Engineering an antibody Fv against a DUF177 domain-containing protein from Clostridia

Target sequence: MLDISHALKNPGRIYPLNVEVQLPELEVMGEVVSFENARITGELLGTGENVSVKGTVSADIIAHCARCLAPVRTSMETQVKETFVRPEKAGADSDAYPIVGTEIELEDLAKDALVLDLPMRFLCSEDCKGLCPKCGANRNERSCKCQEGEDNPFAAIRDLFSK

Starting Fv, with VH and VL each numbered sequentially: VH: EVQLQQSGPELVKPGASVKMSCKASGYTFKNIEFHWVKQKPGQGLEWIGYIYLDTGRTKYNEKFKGKATLTSDKSSSTAYMELSSLASEDSAVYYCARDDYSLELGYWGQGTLVTVSA VL: NIMMTQSPSSLAVSAGEKVTMSCKSSQSVFVSAVKINFLAWYQQKPGQSPKLLIYWGSNRYSGVPDRFTGSGSGTDFTLTISSVQAEDLAVYYCHQVRGTSTFGGGTKLEIK

Co-folded model of the target and the binder:
Amino acid sequence: MLDISHALKNPGRIYPLNVEVQLPELEVMGEVVSFENARITGELLGTGENVSVKGTVSADIIAHCARCLAPVRTSMETQVKETFVRPEKAGADSDAYPIVGTEIELEDLAKDALVLDLPMRFLCSEDCKGLCPKCGANRNERSCKCQEGEDNPFAAIRDLFSK
Amino acid sequence: EVQLQQSGPELVKPGASVKMSCKASGYTFKNIEFHWVKQKPGQGLEWIGYIYLDTGRTKYNEKFKGKATLTSDKSSSTAYMELSSLASEDSAVYYCARDDYSLELGYWGQGTLVTVSA
Amino acid sequence: NIMMTQSPSSLAVSAGEKVTMSCKSSQSVFVSAVKINFLAWYQQKPGQSPKLLIYWGSNRYSGVPDRFTGSGSGTDFTLTISSVQAEDLAVYYCHQVRGTSTFGGGTKLEIK
Repeated sequence: MLDISHALKNPGRIYPLNVEVQLPELEVMGEVVSFENARITGELLGTGENVSVKGTVSADIIAHCARCLAPVRTSMETQVKETFVRPEKAGADSDAYPIVGTEIELEDLAKDALVLDLPMRFLCSEDCKGLCPKCGANRNERSCKCQEGEDNPFAAIRDLFSK
Repeated sequence: EVQLQQSGPELVKPGASVKMSCKASGYTFKNIEFHWVKQKPGQGLEWIGYIYLDTGRTKYNEKFKGKATLTSDKSSSTAYMELSSLASEDSAVYYCARDDYSLELGYWGQGTLVTVSA
Repeated sequence: NIMMTQSPSSLAVSAGEKVTMSCKSSQSVFVSAVKINFLAWYQQKPGQSPKLLIYWGSNRYSGVPDRFTGSGSGTDFTLTISSVQAEDLAVYYCHQVRGTSTFGGGTKLEIK
């Protein structure tokens, strides 16, 4: 929650915005992602009965590599320009974010902005060798020595997931 | 086999700046964090910050903002750290380290000794 | 920032003895998206660079002897050396990498 009383009382005045936000883990397209160091930097502007936020949302994202399932951390930035309105004054079909009393929730704005820019998959490297289809070993960490006719993929795969 | 080679020792005067390097070899991964760590003689490890090799984006320990500046050269797989306005408390060994697939610091350089002498 | 507290600051034991050392973080280092505790242990022998011993709380890094065991989860972690050897003379650091990076203050191990 961010108090925006000052922006509501002073329409037309620009206030600097630099706020750390806490984002929950999210499931997006079947993938679970975690966010760290999430922050909104930019400007807050009162526009009469509404408030506008313009700036940059940044975060680090932790997810599984799509090929080898090792953890990946990557940095992300996206631009936002959104209006917050009182729910009682918004149209029934409005997509605008709500003002509650004299406060707004920047976490929802940050979450929505980051989700829209997420890549379809995460990779530890474009050159990721992936998992051995027979034993499940992470080929980036070690050489696979599986032979034709020998296979224990579930034991190795379970070890990777339990890590 | 990944190796991190740091630049040689520096003897500098108070108020000067120094720029040191850390060159990685033996890898092709693109989403790599280069970390820098300070260790004063007889003291513990103090994290300075990291830089993403791919994007050049940085994170700093708040204590070192304004003191350390991290840059990188993706084409040569080299990270750099510049220390400004050197004082006696900046005399230390400075390590570079790099994450591996665990996201922990699996690879360490040999350290760069910086001595600030009046 | 996550604060890391190690204890004891130093200890001395005879070769062959079992030692334990503790690392506590001010916040959980567990990331449930990947089901990993991002807590590592490093060994720094005199005059050497640190070396990774344990990652993800309990996984031994390549080449690390079986006598080193990491355990714990969330905020409380332990490094155990089951039978200390002369070459284990070092300072041991815990380390977290959630958000930013933080080292503990270290535990100095001496061999009598």

All structures and binding changes described here were predicted by computation, and none was measured.

Design 1. The VH R57F variant showed greatly reduced predicted binding relative to the starting Fv, which remained the incumbent. In CDR-H2, Arg57 had hydrogen-bonded to the backbone and side chain of target Ser75 and formed a salt bridge with target Glu77. Phenylalanine can make none of these bonds, which may explain why no reliable complex emerged.

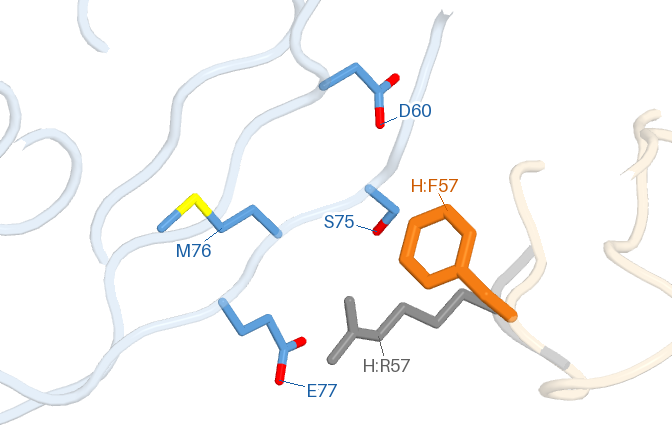
VH R57F laid onto the earlier design's pose, with the old side chain gray, the new one orange, and target Asp60, Ser75, Met76 and Glu77 blue. Each close-up shows one of several predicted models, with close polar atoms joined by dashes; the text counts only contacts that most of the models share.

Design 2. With VL V97N, the binder was predicted to hold the target about as firmly as before, and the swap was not kept. This CDR-L3 residue retained its backbone hydrogen bond to target Arg73 and added one from its amide. Other contacts appeared too, but VH Tyr50 and Tyr52 lost their bonds to target Asp60, so gains and losses may have cancelled.

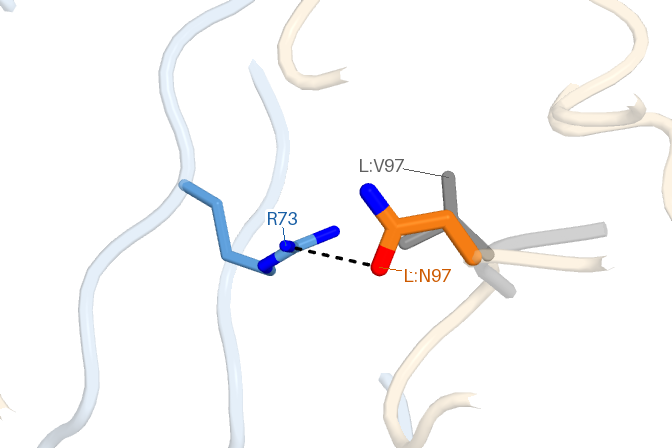
VL V97N beside target Arg73.

Design 3. Together, VH Y52F and VL A33I sharply reduced predicted affinity and were discarded. In CDR-H2, Tyr52 had hydrogen-bonded to target Asp60, while Ala33 in CDR-L1 had rested against target Val32, Val33 and Ser34. The variant could not be placed with confidence, and either the missing hydroxyl or the added bulk against that strand could have been responsible.

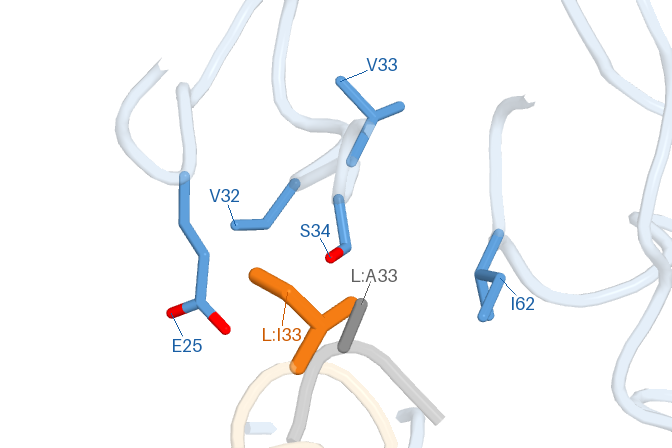
VL A33I with target Glu25, Val32, Val33, Ser34 and Ile62.

Design 4. With VH L103P and VL K35R, modelled engagement faded markedly, and the incumbent stood. Leu103 in CDR-H3 had lain against target Pro71 and Val72, whereas Lys35 in CDR-L1 had no steady partner. Proline may have removed that packing or bent the loop, but the pose was uncertain and the two effects could not be separated.

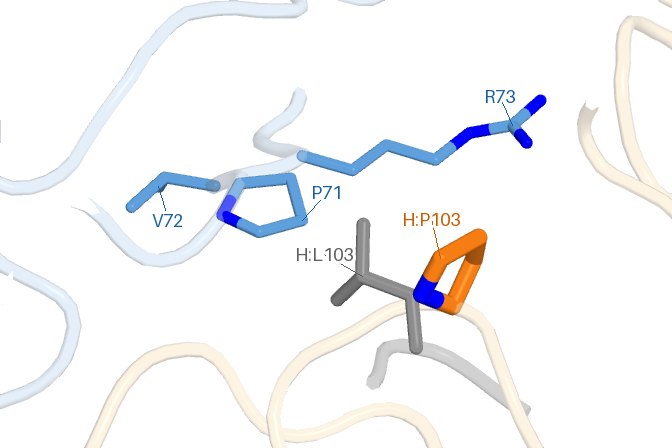
VH L103P near target Pro71, Val72 and Arg73.

Design 5. The VH S102N variant underperformed the incumbent in predicted binding and was dropped. Serine and asparagine at this CDR-H3 position both only grazed target Pro71, so the contacts did not explain the loss.

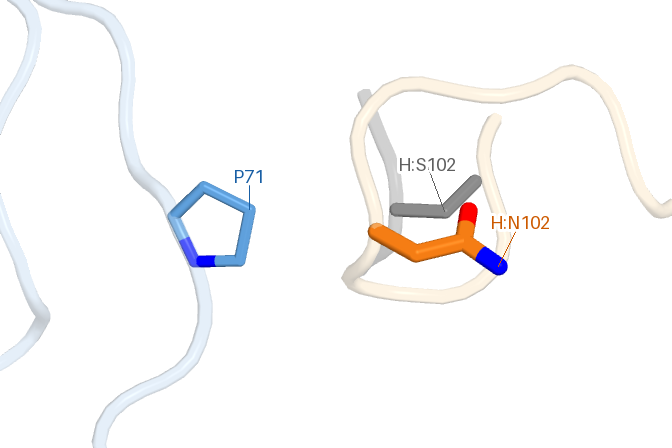
VH S102N beside target Pro71.

Design 6. The variant carrying VL Y55D and VL T100V was predicted to engage the target far less strongly than the incumbent did, and was set aside. Tyr55 in the VL framework had made no consistent target contact, and Thr100 in CDR-L3 had only brushed target Asn37. No dependable pose resulted. With so little direct contact at stake, the cause may have been indirect, such as altered support for the binding loops.

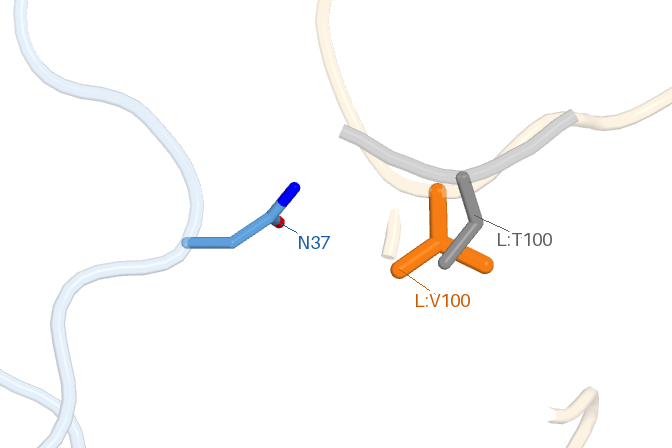
VL T100V beside target Asn37.

Design 7. The VH E33Q variant showed improved predicted binding and became the incumbent. In CDR-H1, Glu33 had formed a salt bridge with target Arg73, and glutamine instead hydrogen-bonded to that arginine and packed against it. Elsewhere, VH Lys30 gained a salt bridge to target Glu126 and VH Tyr50 a hydrogen bond to target Asn37, while VL Arg98 lost its bridge to target Glu36. A neutral amide of similar size plausibly suited a site that also lay near the acidic target Asp60.

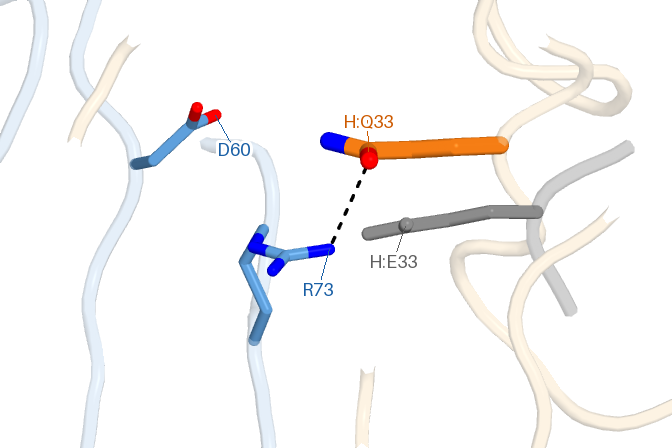
VH E33Q with target Asp60 and Arg73.

Design 8. With VH N31D and VL G99H, the binder was predicted to hold the target much less firmly, and neither swap was kept. In CDR-H1, Asp31 exchanged a hydrogen bond to the backbone of target Arg73 for one to target Thr74. In CDR-L3, Gly99 had bonded through its backbone to target Glu36 and Asn37, whereas histidine offered only a side-chain bond to that glutamate. Losing the backbone bonds may have been costly, although neither swap was tested alone.

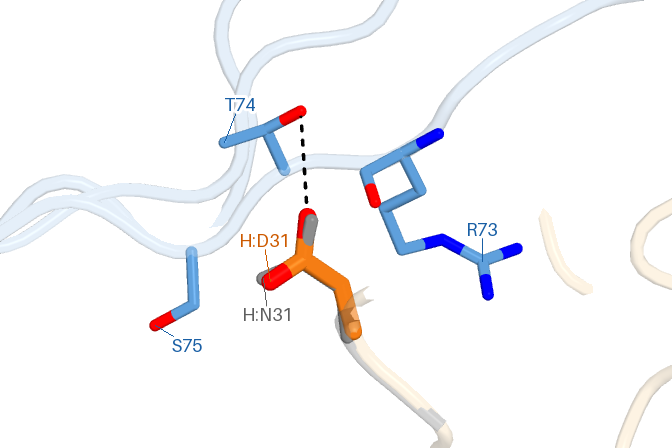
VH N31D with target Arg73, Thr74 and Ser75.

Design 9. The paired swaps VH L103G and VL A33G greatly reduced computed affinity and were rejected. Glycine removed the side chains that had met target Pro71 and Arg73 from CDR-H3, and target Val32 to Ser34 from CDR-L1. Lost packing and looser loops could both explain why no convincing complex was found.

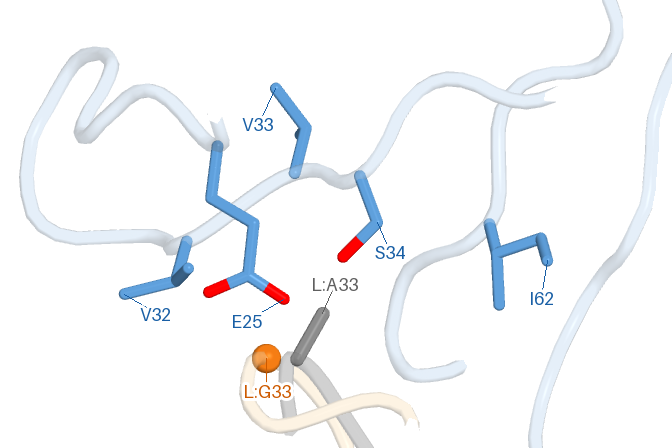
VL A33G with target Glu25, Val32, Val33, Ser34 and Ile62.

Design 10. The VH L103Y variant's predicted engagement with the target faded, so leucine stayed. Tyrosine kept the packing against target Pro71 and Arg73, reached target Val72 and hydrogen-bonded to the arginine's backbone. However, VH Asn31 lost its own bond to that backbone, VH Gln33 its packing on the arginine, and VH Lys30 its salt bridge. The larger ring apparently gained contacts at the expense of CDR-H1.

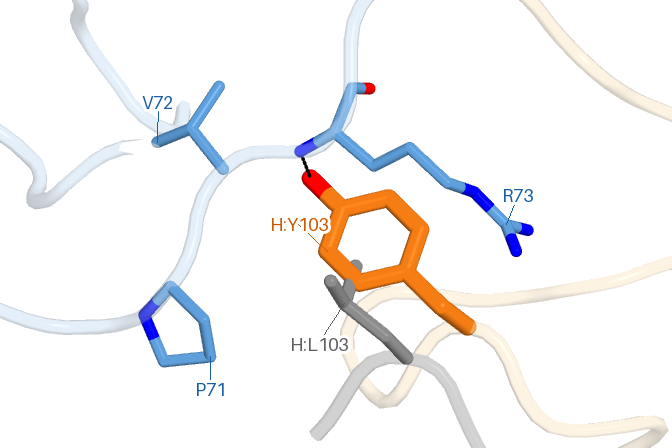
VH L103Y with target Pro71, Val72 and Arg73.

Design 11. The variant combining VH Q33E and VL V34N fell far short of the incumbent in predicted binding and was discarded. The first swap reversed the favorable change of design 7. The second put a polar amide where Val34 of CDR-L1 had nestled among target Ile62, Ala63, His64 and Pro71. Both may have contributed, but there was no trustworthy pose to show how.

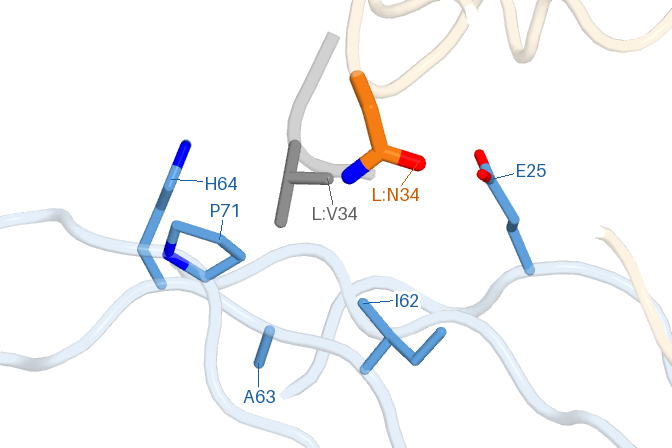
VL V34N laid onto the earlier design's pose, with target Glu25, Ile62, Ala63, His64 and Pro71.

Design 12. The variant with VL V34E and VL G99A was expected to engage the target far less strongly than the incumbent did, and was not retained. Glutamate brought a charge to the valine's largely nonpolar patch, while alanine added a methyl group where the glycine backbone had met target Glu36 and Asn37. The binding geometry was uncertain, and either swap could have been at fault.

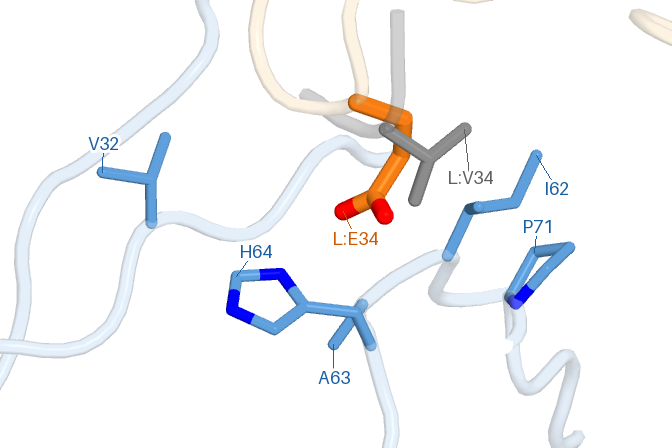
VL V34E with target Val32, Ile62, Ala63, His64 and Pro71.

Design 13. The VH Y52W variant showed improved predicted binding, and the swap joined VH E33Q in the incumbent. Like tyrosine, tryptophan hydrogen-bonded to target Asp60 and lay against it and target Ser75, but it also covered target Arg73 and Thr74. The indole thus preserved a hydrogen-bond donor while broadening the packing. This apparently outweighed the bonds to that arginine lost by VH Asn31 and Gln33.

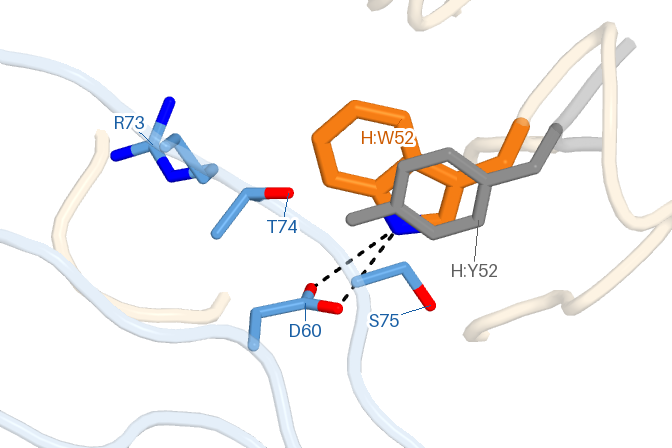
VH Y52W with target Asp60, Arg73, Thr74 and Ser75.

Design 14. With VL G99I, the binder was modelled as holding the target far less firmly, so glycine stayed. The backbone hydrogen bonds to target Glu36 and Asn37 disappeared, and isoleucine made only glancing contact with the glutamate. This single swap suggested that the loop needed glycine's small size or backbone freedom, consistent with the histidine and alanine variants.

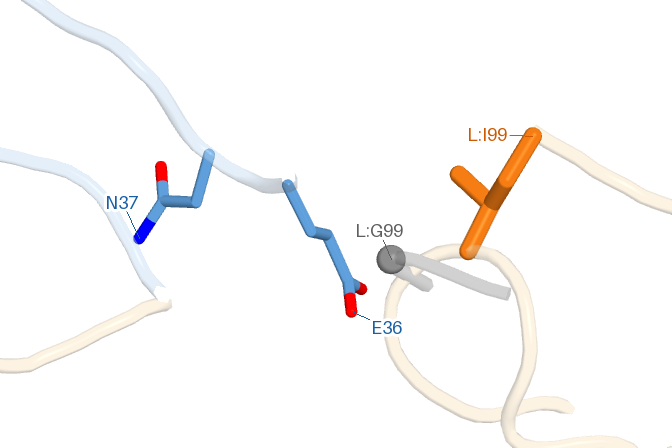
VL G99I with target Glu36 and Asn37.

Design 15. Together, VL V31N and VL V97N enhanced predicted affinity, and both entered the incumbent. In CDR-L1, Val31 had only skimmed target Glu25, Ser34 and Ile62, whereas asparagine hydrogen-bonded to that serine. VL Asn97 kept the backbone bond to target Arg73. Its neutral result in design 2 pointed toward VL Asn31 as the source of the gain, but the background had since changed, so the credit remained uncertain.

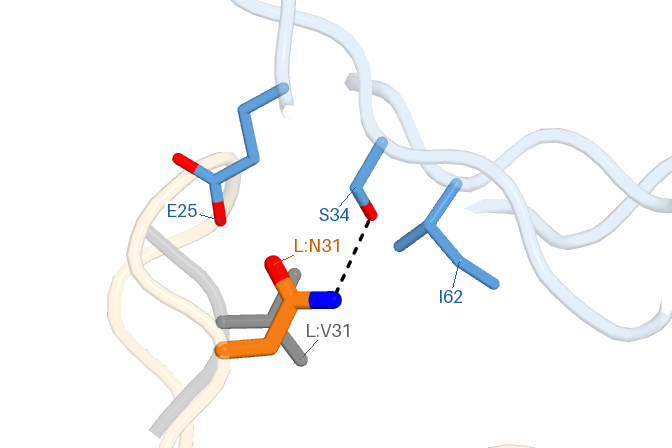
VL V31N with target Glu25, Ser34 and Ile62.

Design 16. The VH Q33Y variant's computed engagement dropped steeply, and glutamine was retained. By now VH Gln33 made only slight contact with target Asp60 and Arg73, while tyrosine both hydrogen-bonded to the arginine and packed against it. These added contacts did not explain the loss, although a large ring might have crowded the site shared with VH Trp52.

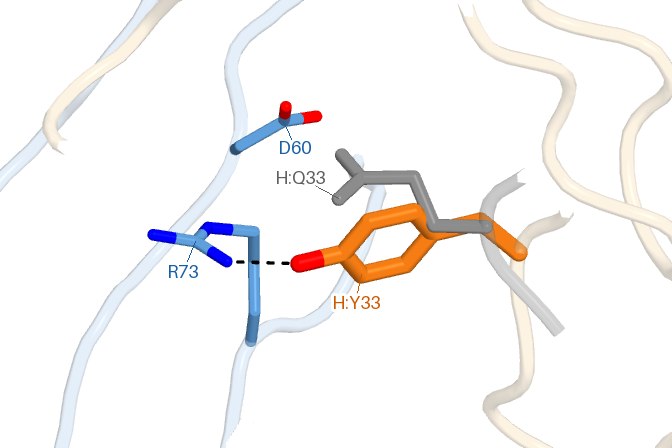
VH Q33Y with target Asp60 and Arg73.

Design 17. The VL V34K variant underperformed the incumbent in predicted binding and was not kept. Lysine formed a salt bridge with target Glu31 and a hydrogen bond to the backbone of target Val32. It still lay against target Ile62 and Ala63 but gave up target His64 and Pro71. The new polar bonds seemingly failed to repay the loss of valine's compact fit.

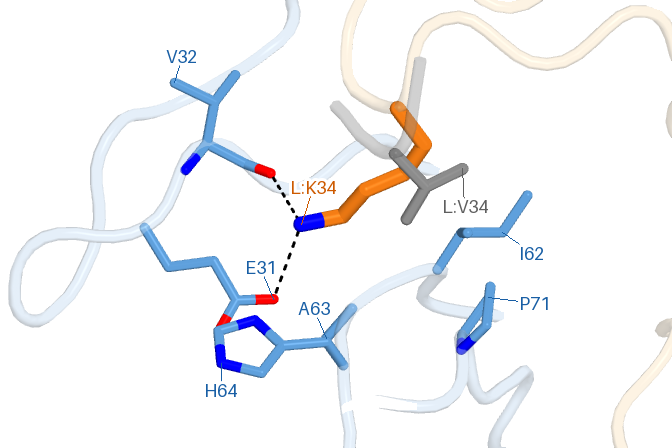
VL V34K with target Glu31, Val32, Ile62, Ala63, His64 and Pro71.

The best design overall was design 15, which carried VH E33Q, VH Y52W, VL V31N and VL V97N. Its predicted binding was far better than that of the starting Fv, and its interface was modelled with confidence.

Final sequence: VH: EVQLQQSGPELVKPGASVKMSCKASGYTFKNIQFHWVKQKPGQGLEWIGYIWLDTGRTKYNEKFKGKATLTSDKSSSTAYMELSSLASEDSAVYYCARDDYSLELGYWGQGTLVTVSA VL: NIMMTQSPSSLAVSAGEKVTMSCKSSQSVFNSAVKINFLAWYQQKPGQSPKLLIYWGSNRYSGVPDRFTGSGSGTDFTLTISSVQAEDLAVYYCHQNRGTSTFGGGTKLEIK

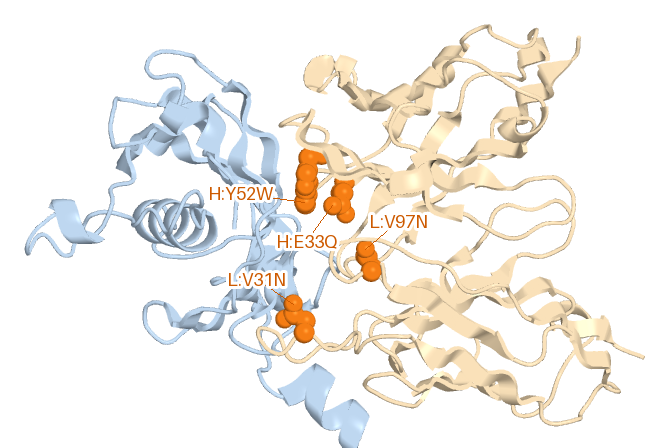
The whole final complex, with the target pale blue, the binder pale orange, and the side chains that differ from the start as orange spheres.

On the VH side, the predictions favored hydrogen-bond donors gathered around target Asp60: Tyr50, a broad aromatic donor at position 52, and Arg57, which finished in a salt bridge with that aspartate. At VH position 33, neutral, medium-sized glutamine was preferred to glutamate or tyrosine. At VH position 103, leucine suited target Pro71 and Val72 better than tyrosine did.

On the VL side, they favored small nonpolar side chains at positions 33 and 34, with alanine against target Val32 to Ser34 and valine against target Ile62 to His64 and Pro71. Backbone bonds ran from VL Ala33 to target Glu25, from VL Asn97 to target Arg73, and from VL Gly99 to target Glu36 and Asn37. Asparagines at VL positions 31 and 97 were favored as a pair.

The changes to avoid, by these predictions, were a side chain at VL position 99, a charge at VL position 34, phenylalanine in place of VH Arg57, and bulky rings at VH positions 33 and 103. Several of these made new hydrogen bonds or salt bridges yet lowered predicted affinity, so an added contact had to be weighed against the fit it replaced.